Mutating a minibinder against SecY-interacting protein

The target was SecY-interacting protein.

Target sequence: MDIPEKTALIEFTTRWLNQFDYAPQSEELHAIPSPCILKTEQLTVFWQPFALQPPRDLSIVEEVVGITLHPSSHIFYGTQYAGNMTAKLADIKLTLIQAWNDDDFSNLEKNLIAHLSQQKKLKRVPTIFIAATDESTEIISLNNLTGEIVKEDLITGELTTLTQDLVSFLNKLIVIN

Starting binder sequence: MKELLKEFVEELKNASPEDFDKVMEDHKKKLMEEAGMSADDAADLLNYIVAVFWFFNRKRRRR

Predicted starting complex, target first:
Amino acid sequence: MDIPEKTALIEFTTRWLNQFDYAPQSEELHAIPSPCILKTEQLTVFWQPFALQPPRDLSIVEEVVGITLHPSSHIFYGTQYAGNMTAKLADIKLTLIQAWNDDDFSNLEKNLIAHLSQQKKLKRVPTIFIAATDESTEIISLNNLTGEIVKEDLITGELTTLTQDLVSFLNKLIVIN
Amino acid sequence: MKELLKEFVEELKNASPEDFDKVMEDHKKKLMEEAGMSADDAADLLNYIVAVFWFFNRKRRRR
């Protein structure tokens, strides 16, 4: 049972974790309960990824929107809980998004439903967001139709292909803190 | 247009929950006046950005 997207995500996460002596920390996630938490300090939390067994999926999003989501989207969000992880692809700085806990996963589902429903209304290609960039109006998404990873302009809906699939994207990321 | 929407995101980041409706209405008017958008199209675009923005800015949403 080889799932290349799962392997790529776990390998990227391991590379990202290796830059820390102890563990990544987040002021943003302080005081927000999660199975990821290793240690809570005055203004910050130290964390590690928490593998989901069994994995979760986005079937609720599929049901509500009435579309089939690309398999990579289920793997990307259903493999683990974690904090956000900064990286770059070539010159593009990005923050890879993961769900933090069960409540955050529910919020993810709601936000994906809203995003996809609005794309449907706007007659846009359905995408599943996976990362933020330094440009507040540009995100990194999975193209639901092709499996490509794209830079998405939220204003125009323009998609620029970055990599052919999620595996290639994750393998090409350079970790930054 | 991009500058207007960047301004929107920055203002949204700093807004209290009580100010959210005002921020939305102000920027809807800006899009209508400065970018020539219909009221419906402006509202749709802002709601789309809010859906994405709220997810990426989890700390501001958590209470």

All structures and binding changes here were computed from modelled interfaces, and none was measured.

Candidate 1. K6E was evaluated for its effect on predicted binding, and the call was neutral. In the binder's first helix, K6 had formed a salt bridge with target E135, whereas E6 only grazed target S136. Binder K2 switched from target D153 to E135, which may have compensated. The distant bridge from binder D44 to target K121 also disappeared. The starting design remained the running best.

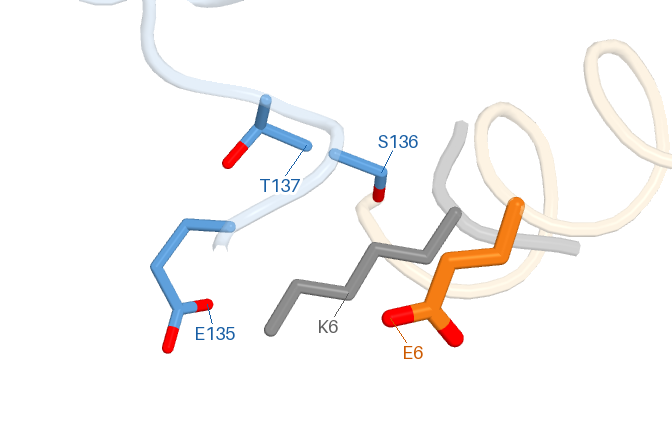
K6E beside target E135, S136 and T137, with the old side chain in gray, the new one in orange and target residues in blue. Each close-up shows one of several predicted models, with close polar atoms joined by dashes; the text goes by what most predictions agree on, which may be fewer bonds.

Candidate 2. The predicted change for M1Y, L45Y, Y48F and A51I together was a decrease in binding, and they were dropped. The model could not place this binder reliably. In the third helix, Y48 had lain against target H115, Q118, Q119 and L154 and hydrogen-bonded to E152, a bond phenylalanine cannot make. The other mutations enlarged residues that had only skimmed the target, so crowding was also possible.

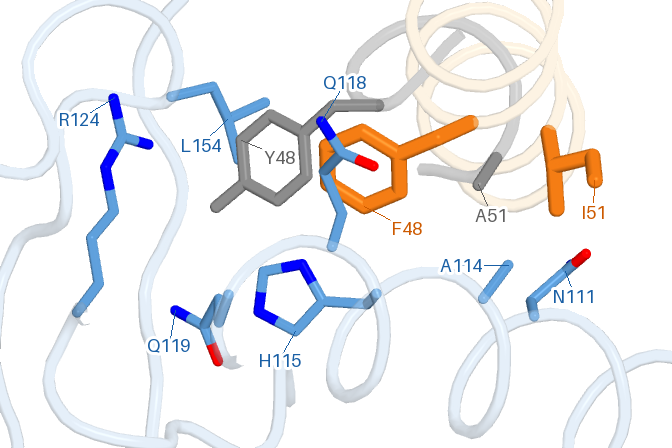
Y48F and A51I near target N111, A114, H115, Q118, Q119 and L154.

Candidate 3. Here L45E with A51V kept predicted binding steady. Binder position 45 stayed at the margin, near target I155. V51 packed against target N111 and A114, which alanine had hardly reached, but binder Y48 lost contact with target L154. The added packing brought no net benefit, and the running best was unchanged.

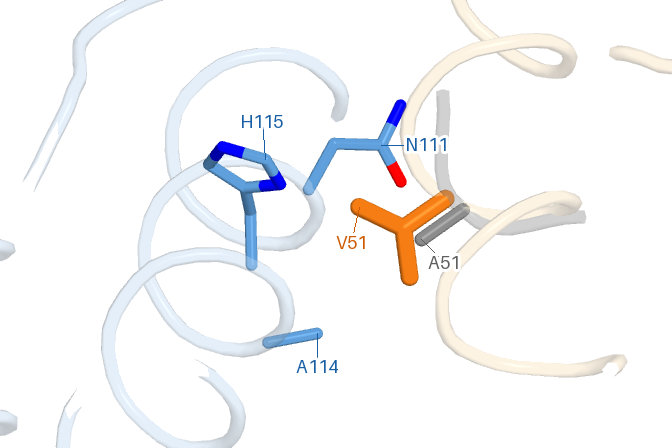
A51V beside target N111, A114 and H115.

Candidate 4. F55M was assessed, and the computed call was neutral. Binder F55, late in the third helix, had rested on target I97, L108, N111 and F129. Methionine kept only L108 and F129, and binder F56 lost its own contact with F129. This largely hydrophobic patch apparently did not need a ring at position 55. The mutation was not kept.

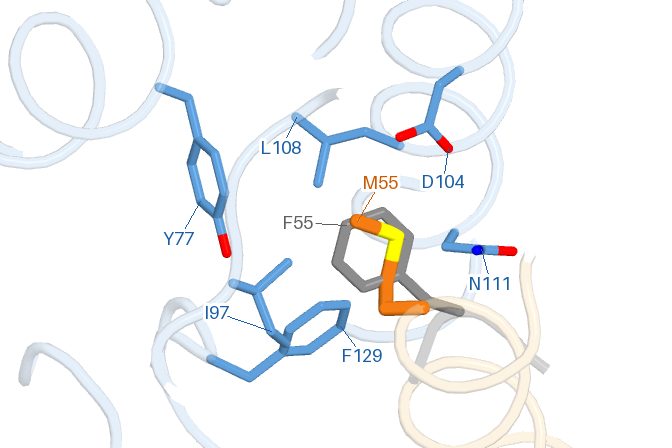
F55M among target I97, L108, N111 and F129.

Candidate 5. For K2I with K6Y, the model gave essentially no change in binding. The binder's salt bridges to target D153 and E135 were removed. I2 packed against target I155 and T156, while Y6 lay on T137 and I155 and hydrogen-bonded to D153. The binder shifted, and the exchange of charge pairs for packing seemed roughly even. Neither mutation was carried forward.

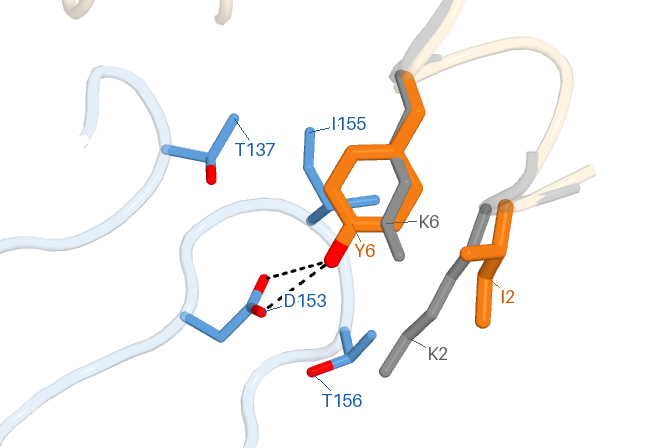
K6Y and K2I near target T137, D153, I155 and T156, with the old binder laid onto the new pose.

Candidate 6. Here F55Y with F56W left predicted binding about level. Binder Y55 gained a hydrogen bond to target D104 but lost F129. W56 kept target I97, A132 and I139, while giving up the F129 and A131 contacts that phenylalanine had made. The larger rings were accommodated without an evident advantage, and the starting design stayed the running best.

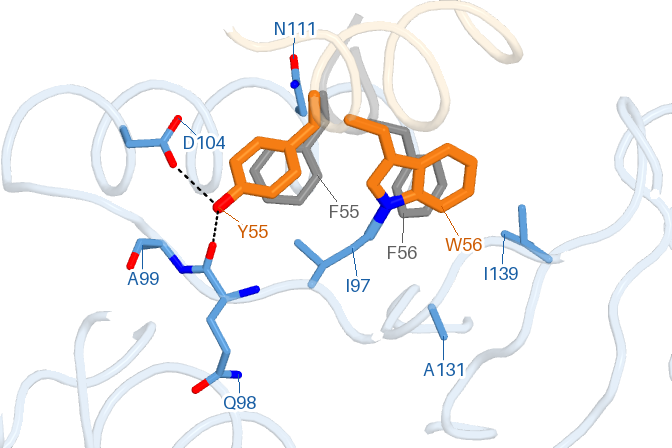
F55Y and F56W near target I97, D104, N111, A131 and I139.

Candidate 7. L5K, A51V, F55L and R62Y were evaluated together, and the prediction was unfavorable. No dependable pose emerged. Binder L5 had packed against target I155, and tail residue R62 against target I32. A51V and a nonaromatic residue at 55 had each been tolerated in earlier candidates, which cast some suspicion on placing a charged lysine by I155, though nothing isolated it. The set was discarded.

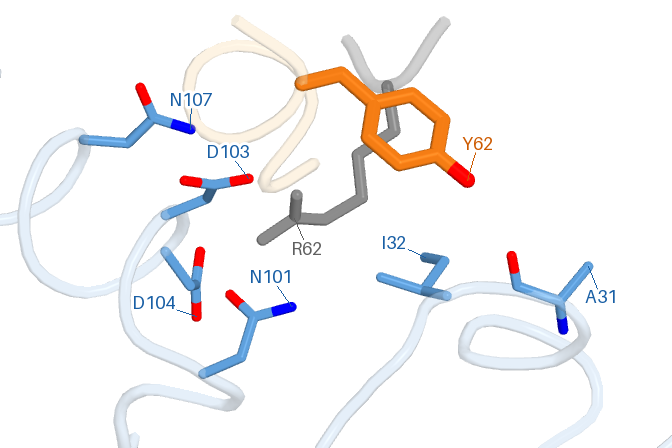
R62Y near target I32, N101, D104 and N107, with the variant laid onto the earlier design's pose.

Candidate 8. The computed change for F53H with F56E was a large increase in binding. In the third helix, F53 had made no consistent contact, whereas H53 packed against target S136 and hydrogen-bonded to its backbone. E56 gave up phenylalanine's hydrophobic contacts and only brushed target E28 and A132.

The binder settled into a new pose, with its F55 on target N84, T95, I97 and A132, its W54 on target I97 and L108, and its Y48 adding a hydrogen bond to target Q119. The new backbone bond and this repacking could both have contributed, so neither mutation could be credited alone. This became the running best.

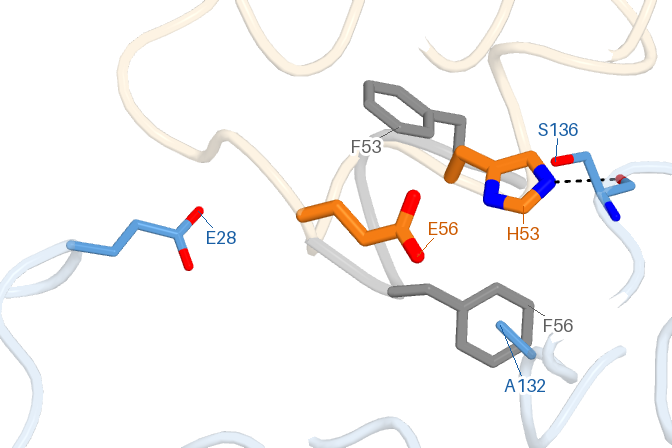
F56E and F53H near target E28, A132 and S136, with the old binder laid onto the new pose.

Candidate 9. Here R58V lowered predicted binding sharply and left the binder's placement uncertain. R58, in the loop after the third helix, had formed a salt bridge with target D104, hydrogen-bonded to N84 and the backbone of Q98, and packed against L29 and W100. Short, nonpolar valine could offer neither the reach nor the charge, suggesting that arginine anchored this end. R58 was retained.

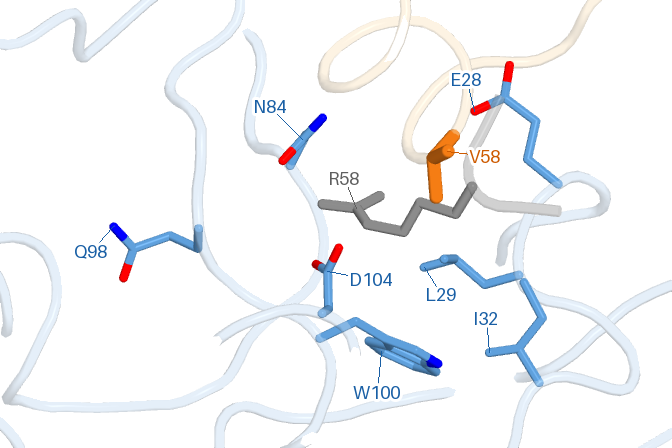
R58V among target L29, N84, Q98, W100 and D104.

Candidate 10. K6E was evaluated again on the new running best, and the predicted effect was neutral. Binder E6 replaced the salt bridge to target E135 with a close pairing of like charges. Far away, binder W54 lost target I97, D104 and L108 while binder F55 gained contacts. The bridge again appeared dispensable, but the mutation offered no gain and was set aside.

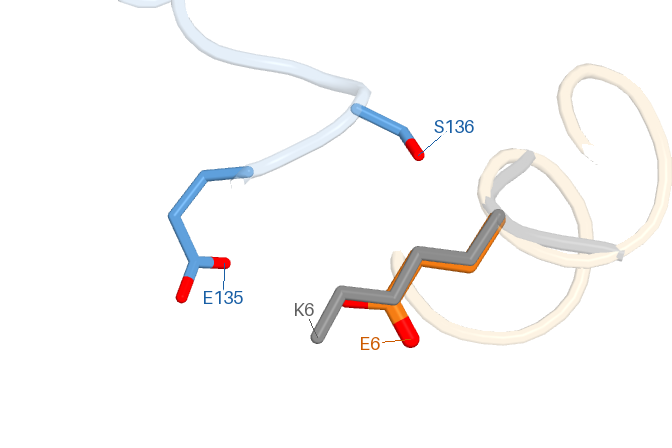
K6E beside target E135 and S136.

Candidate 11. The modelled change for D44A was a large decrease in binding. In the binder's third helix, D44 had paired with target K121, while alanine merely packed against Q118. The pose shifted, and binder F55 took over target D104 and L108 from W54. Aspartate may have helped hold the helix in register, although candidate 1 had lost the same bridge without penalty in the earlier pose. D44 stayed.

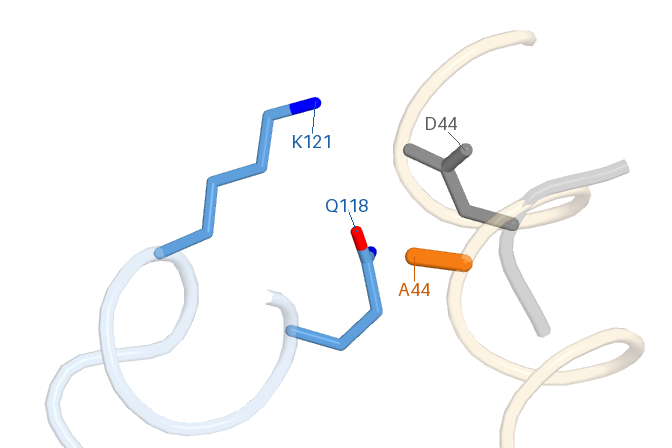
D44A beside target Q118 and K121.

Candidate 12. Here R62Y kept computed binding steady. In the running best, the binder's R62 had no stable partner. Tyrosine packed against target I32 and hydrogen-bonded to D104 and N107, but binder W54 lost target I97, D104 and L108. The gains and losses may have cancelled, and the mutation was not adopted.

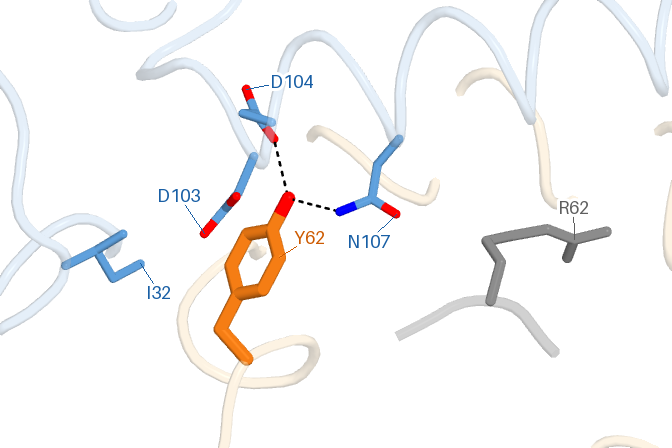
R62Y near target I32, D104 and N107, with the old binder laid onto the new pose.

Candidate 13. Y48L, A51E, F55H and R58F were assessed together, and the prediction was strongly unfavorable. Binder L48 kept target H115 and L154 but lost the hydrogen bonds to Q119 and E152. E51 still touched target N111, H55 retained only I97, and F58 found no lasting contact. The pose moved as well. Given candidate 9, losing the arginine could have been enough by itself. None was kept.

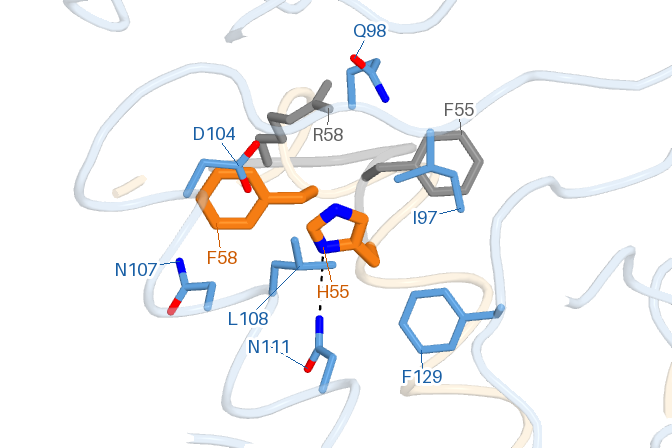
F55H and R58F near target I97, Q98, D104, N111 and F129.

Candidate 14. For D44A with V52A, the predicted change was a steep decrease in binding. The bridge to target K121 was lost again and the binder shifted. Binder V52 had packed against target H115, F129, I139 and L154, while A52 reached only L154. Because D44A alone had been predicted to be similarly damaging, the result said little about V52A. The running best stood.

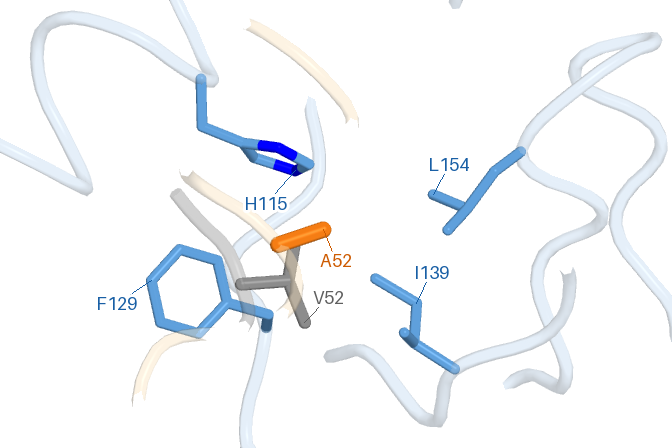
V52A among target H115, F129, I139 and L154.

Candidate 15. Here F55G, E56M, R61Y and R62Y together raised predicted binding. Binder G55 gave up the ring's packing and made a backbone hydrogen bond to target N84. M56 took over target T95, I97 and A132, a mostly nonpolar surface previously covered by F55.

In the binder's tail, tyrosines replaced arginines that had lacked steady partners. Y61 packed against target N107 and hydrogen-bonded to N111, while Y62 lay on I32 and hydrogen-bonded to N101 and D104. R62Y alone had been neutral, so the gain probably needed at least one of the others. All four entered the running best.

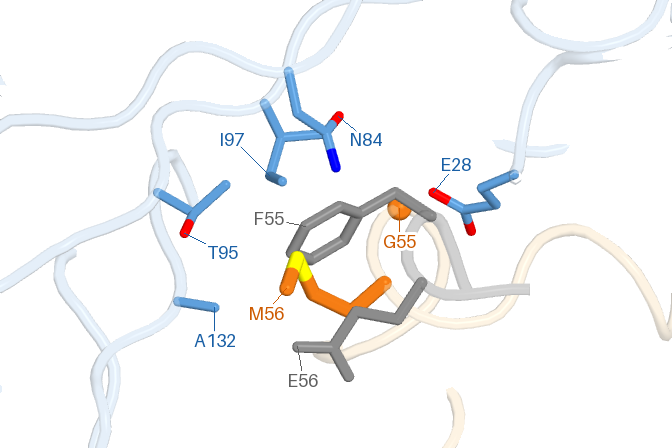
F55G and E56M near target E28, N84, T95, I97 and A132.

Candidate 16. R58N was evaluated, and the computed call was strongly unfavorable. Binder N58 only grazed target I32, losing arginine's bonds to target E28, N84, Q98 and D104. The pose shifted, and binder D41 replaced D44 as the partner of target K121. Polarity alone evidently did not suffice, and the site seemed to need arginine's length and positive charge. R58 was kept.

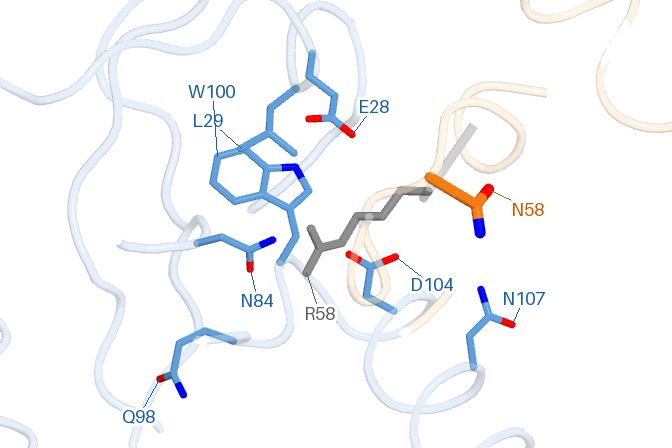
R58N among target E28, L29, N84, Q98 and D104.

Candidate 17. The predicted change for V52A alone was an increase in binding. Binder A52 kept target I139 and L154 but gave up H115 and F129, so the contacts did not explain the gain. Alanine favors a helix more than branched valine does, and may also have eased a tight fit. The result supported D44A as the main problem in candidate 14, although the surrounding sequence differed. V52A joined the running best.

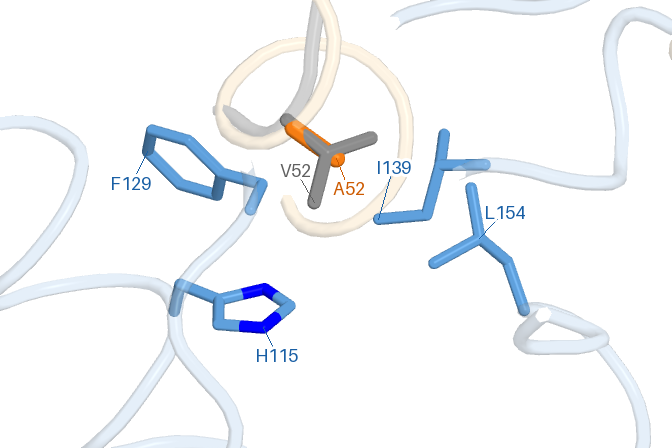
V52A beside target H115, F129, I139 and L154.

Candidate 18. Here M56E left modelled binding about the same. Binder E56 kept target A132 but lost T95 and I97. Elsewhere, binder K2 formed a salt bridge with target E135, and binder H53 regained packing against target S136. Methionine's extra contacts appeared unnecessary, making E56M a less likely source of the gain in candidate 15. The running best retained M56.

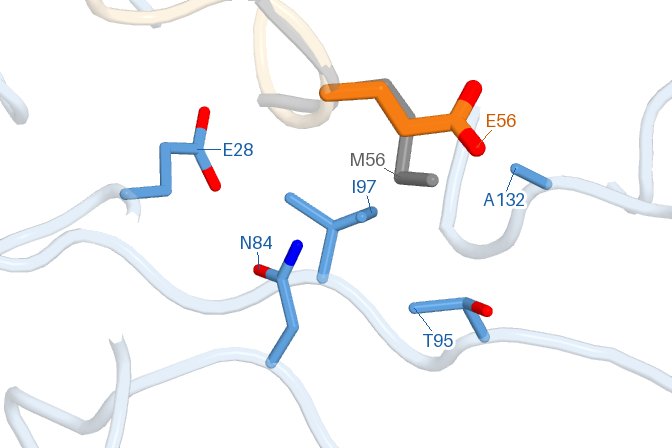
M56E near target E28, N84, T95, I97 and A132.

Candidate 19. L5E, D44S, Y48G and R58H were evaluated together, and the prediction was strongly unfavorable, with no trustworthy pose. The mutations put a charge where binder L5 had met target T137 and I155, removed the acid facing target K121, stripped away the binder's Y48 ring and replaced its R58. Earlier single mutations made positions 44 and 58 likely contributors, but the effects could not be separated. The set was dropped.

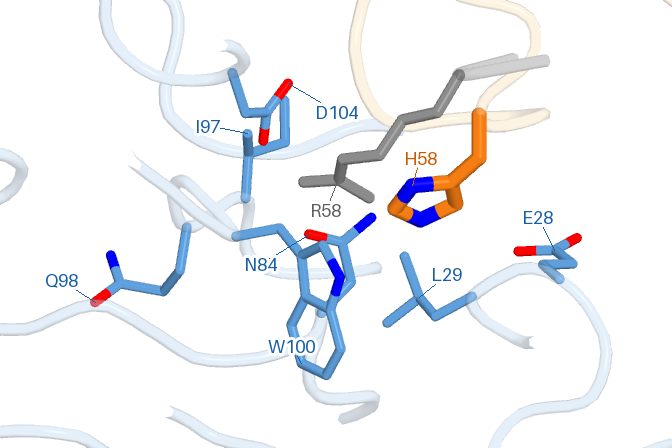
R58H among target E28, N84, Q98, W100 and D104.

The best design overall was candidate 17, which differed from the start by V52A, F53H, F55G, F56M, R61Y and R62Y. It was predicted to bind far better than the starting design, with a confidently modelled interface.

Final binder sequence: MKELLKEFVEELKNASPEDFDKVMEDHKKKLMEEAGMSADDAADLLNYIVAAHWGMNRKRYYR

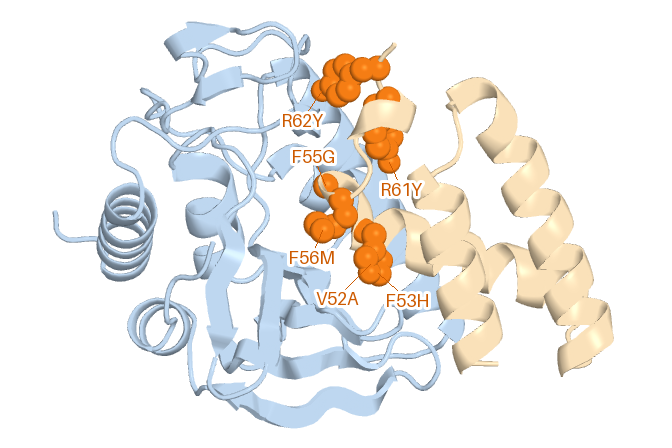
The final complex, with the target in pale blue, the binder in pale orange and the side chains that differ from the start as orange spheres.

For this target, the predictions favored an interface carried by the binder's third helix and tail. The clearest preferences were arginine at 58, reaching target D104, N84 and the Q98 backbone, and aspartate at 44, facing target K121. Binder Y48 combined ring packing with hydrogen bonds to target Q119 and E152, and binder L5 covered target T137 and I155. Every candidate that changed either fared worse, though neither was changed alone. Binder W54, never mutated, lay across the target patch formed by I97, L108 and F129.

The predictions also favored a small alanine at 52 and, within combined changes, histidine at 53 for the target's S136 backbone, glycine at 55, and tyrosines at 61 and 62 that could both pack and hydrogen-bond. Position 56 accepted methionine or glutamate, and charges at 2 and 6 seemed to matter little. The computed results argued against replacing R58, removing the acid at 44, or assuming that a larger side chain with more contacts would bind better.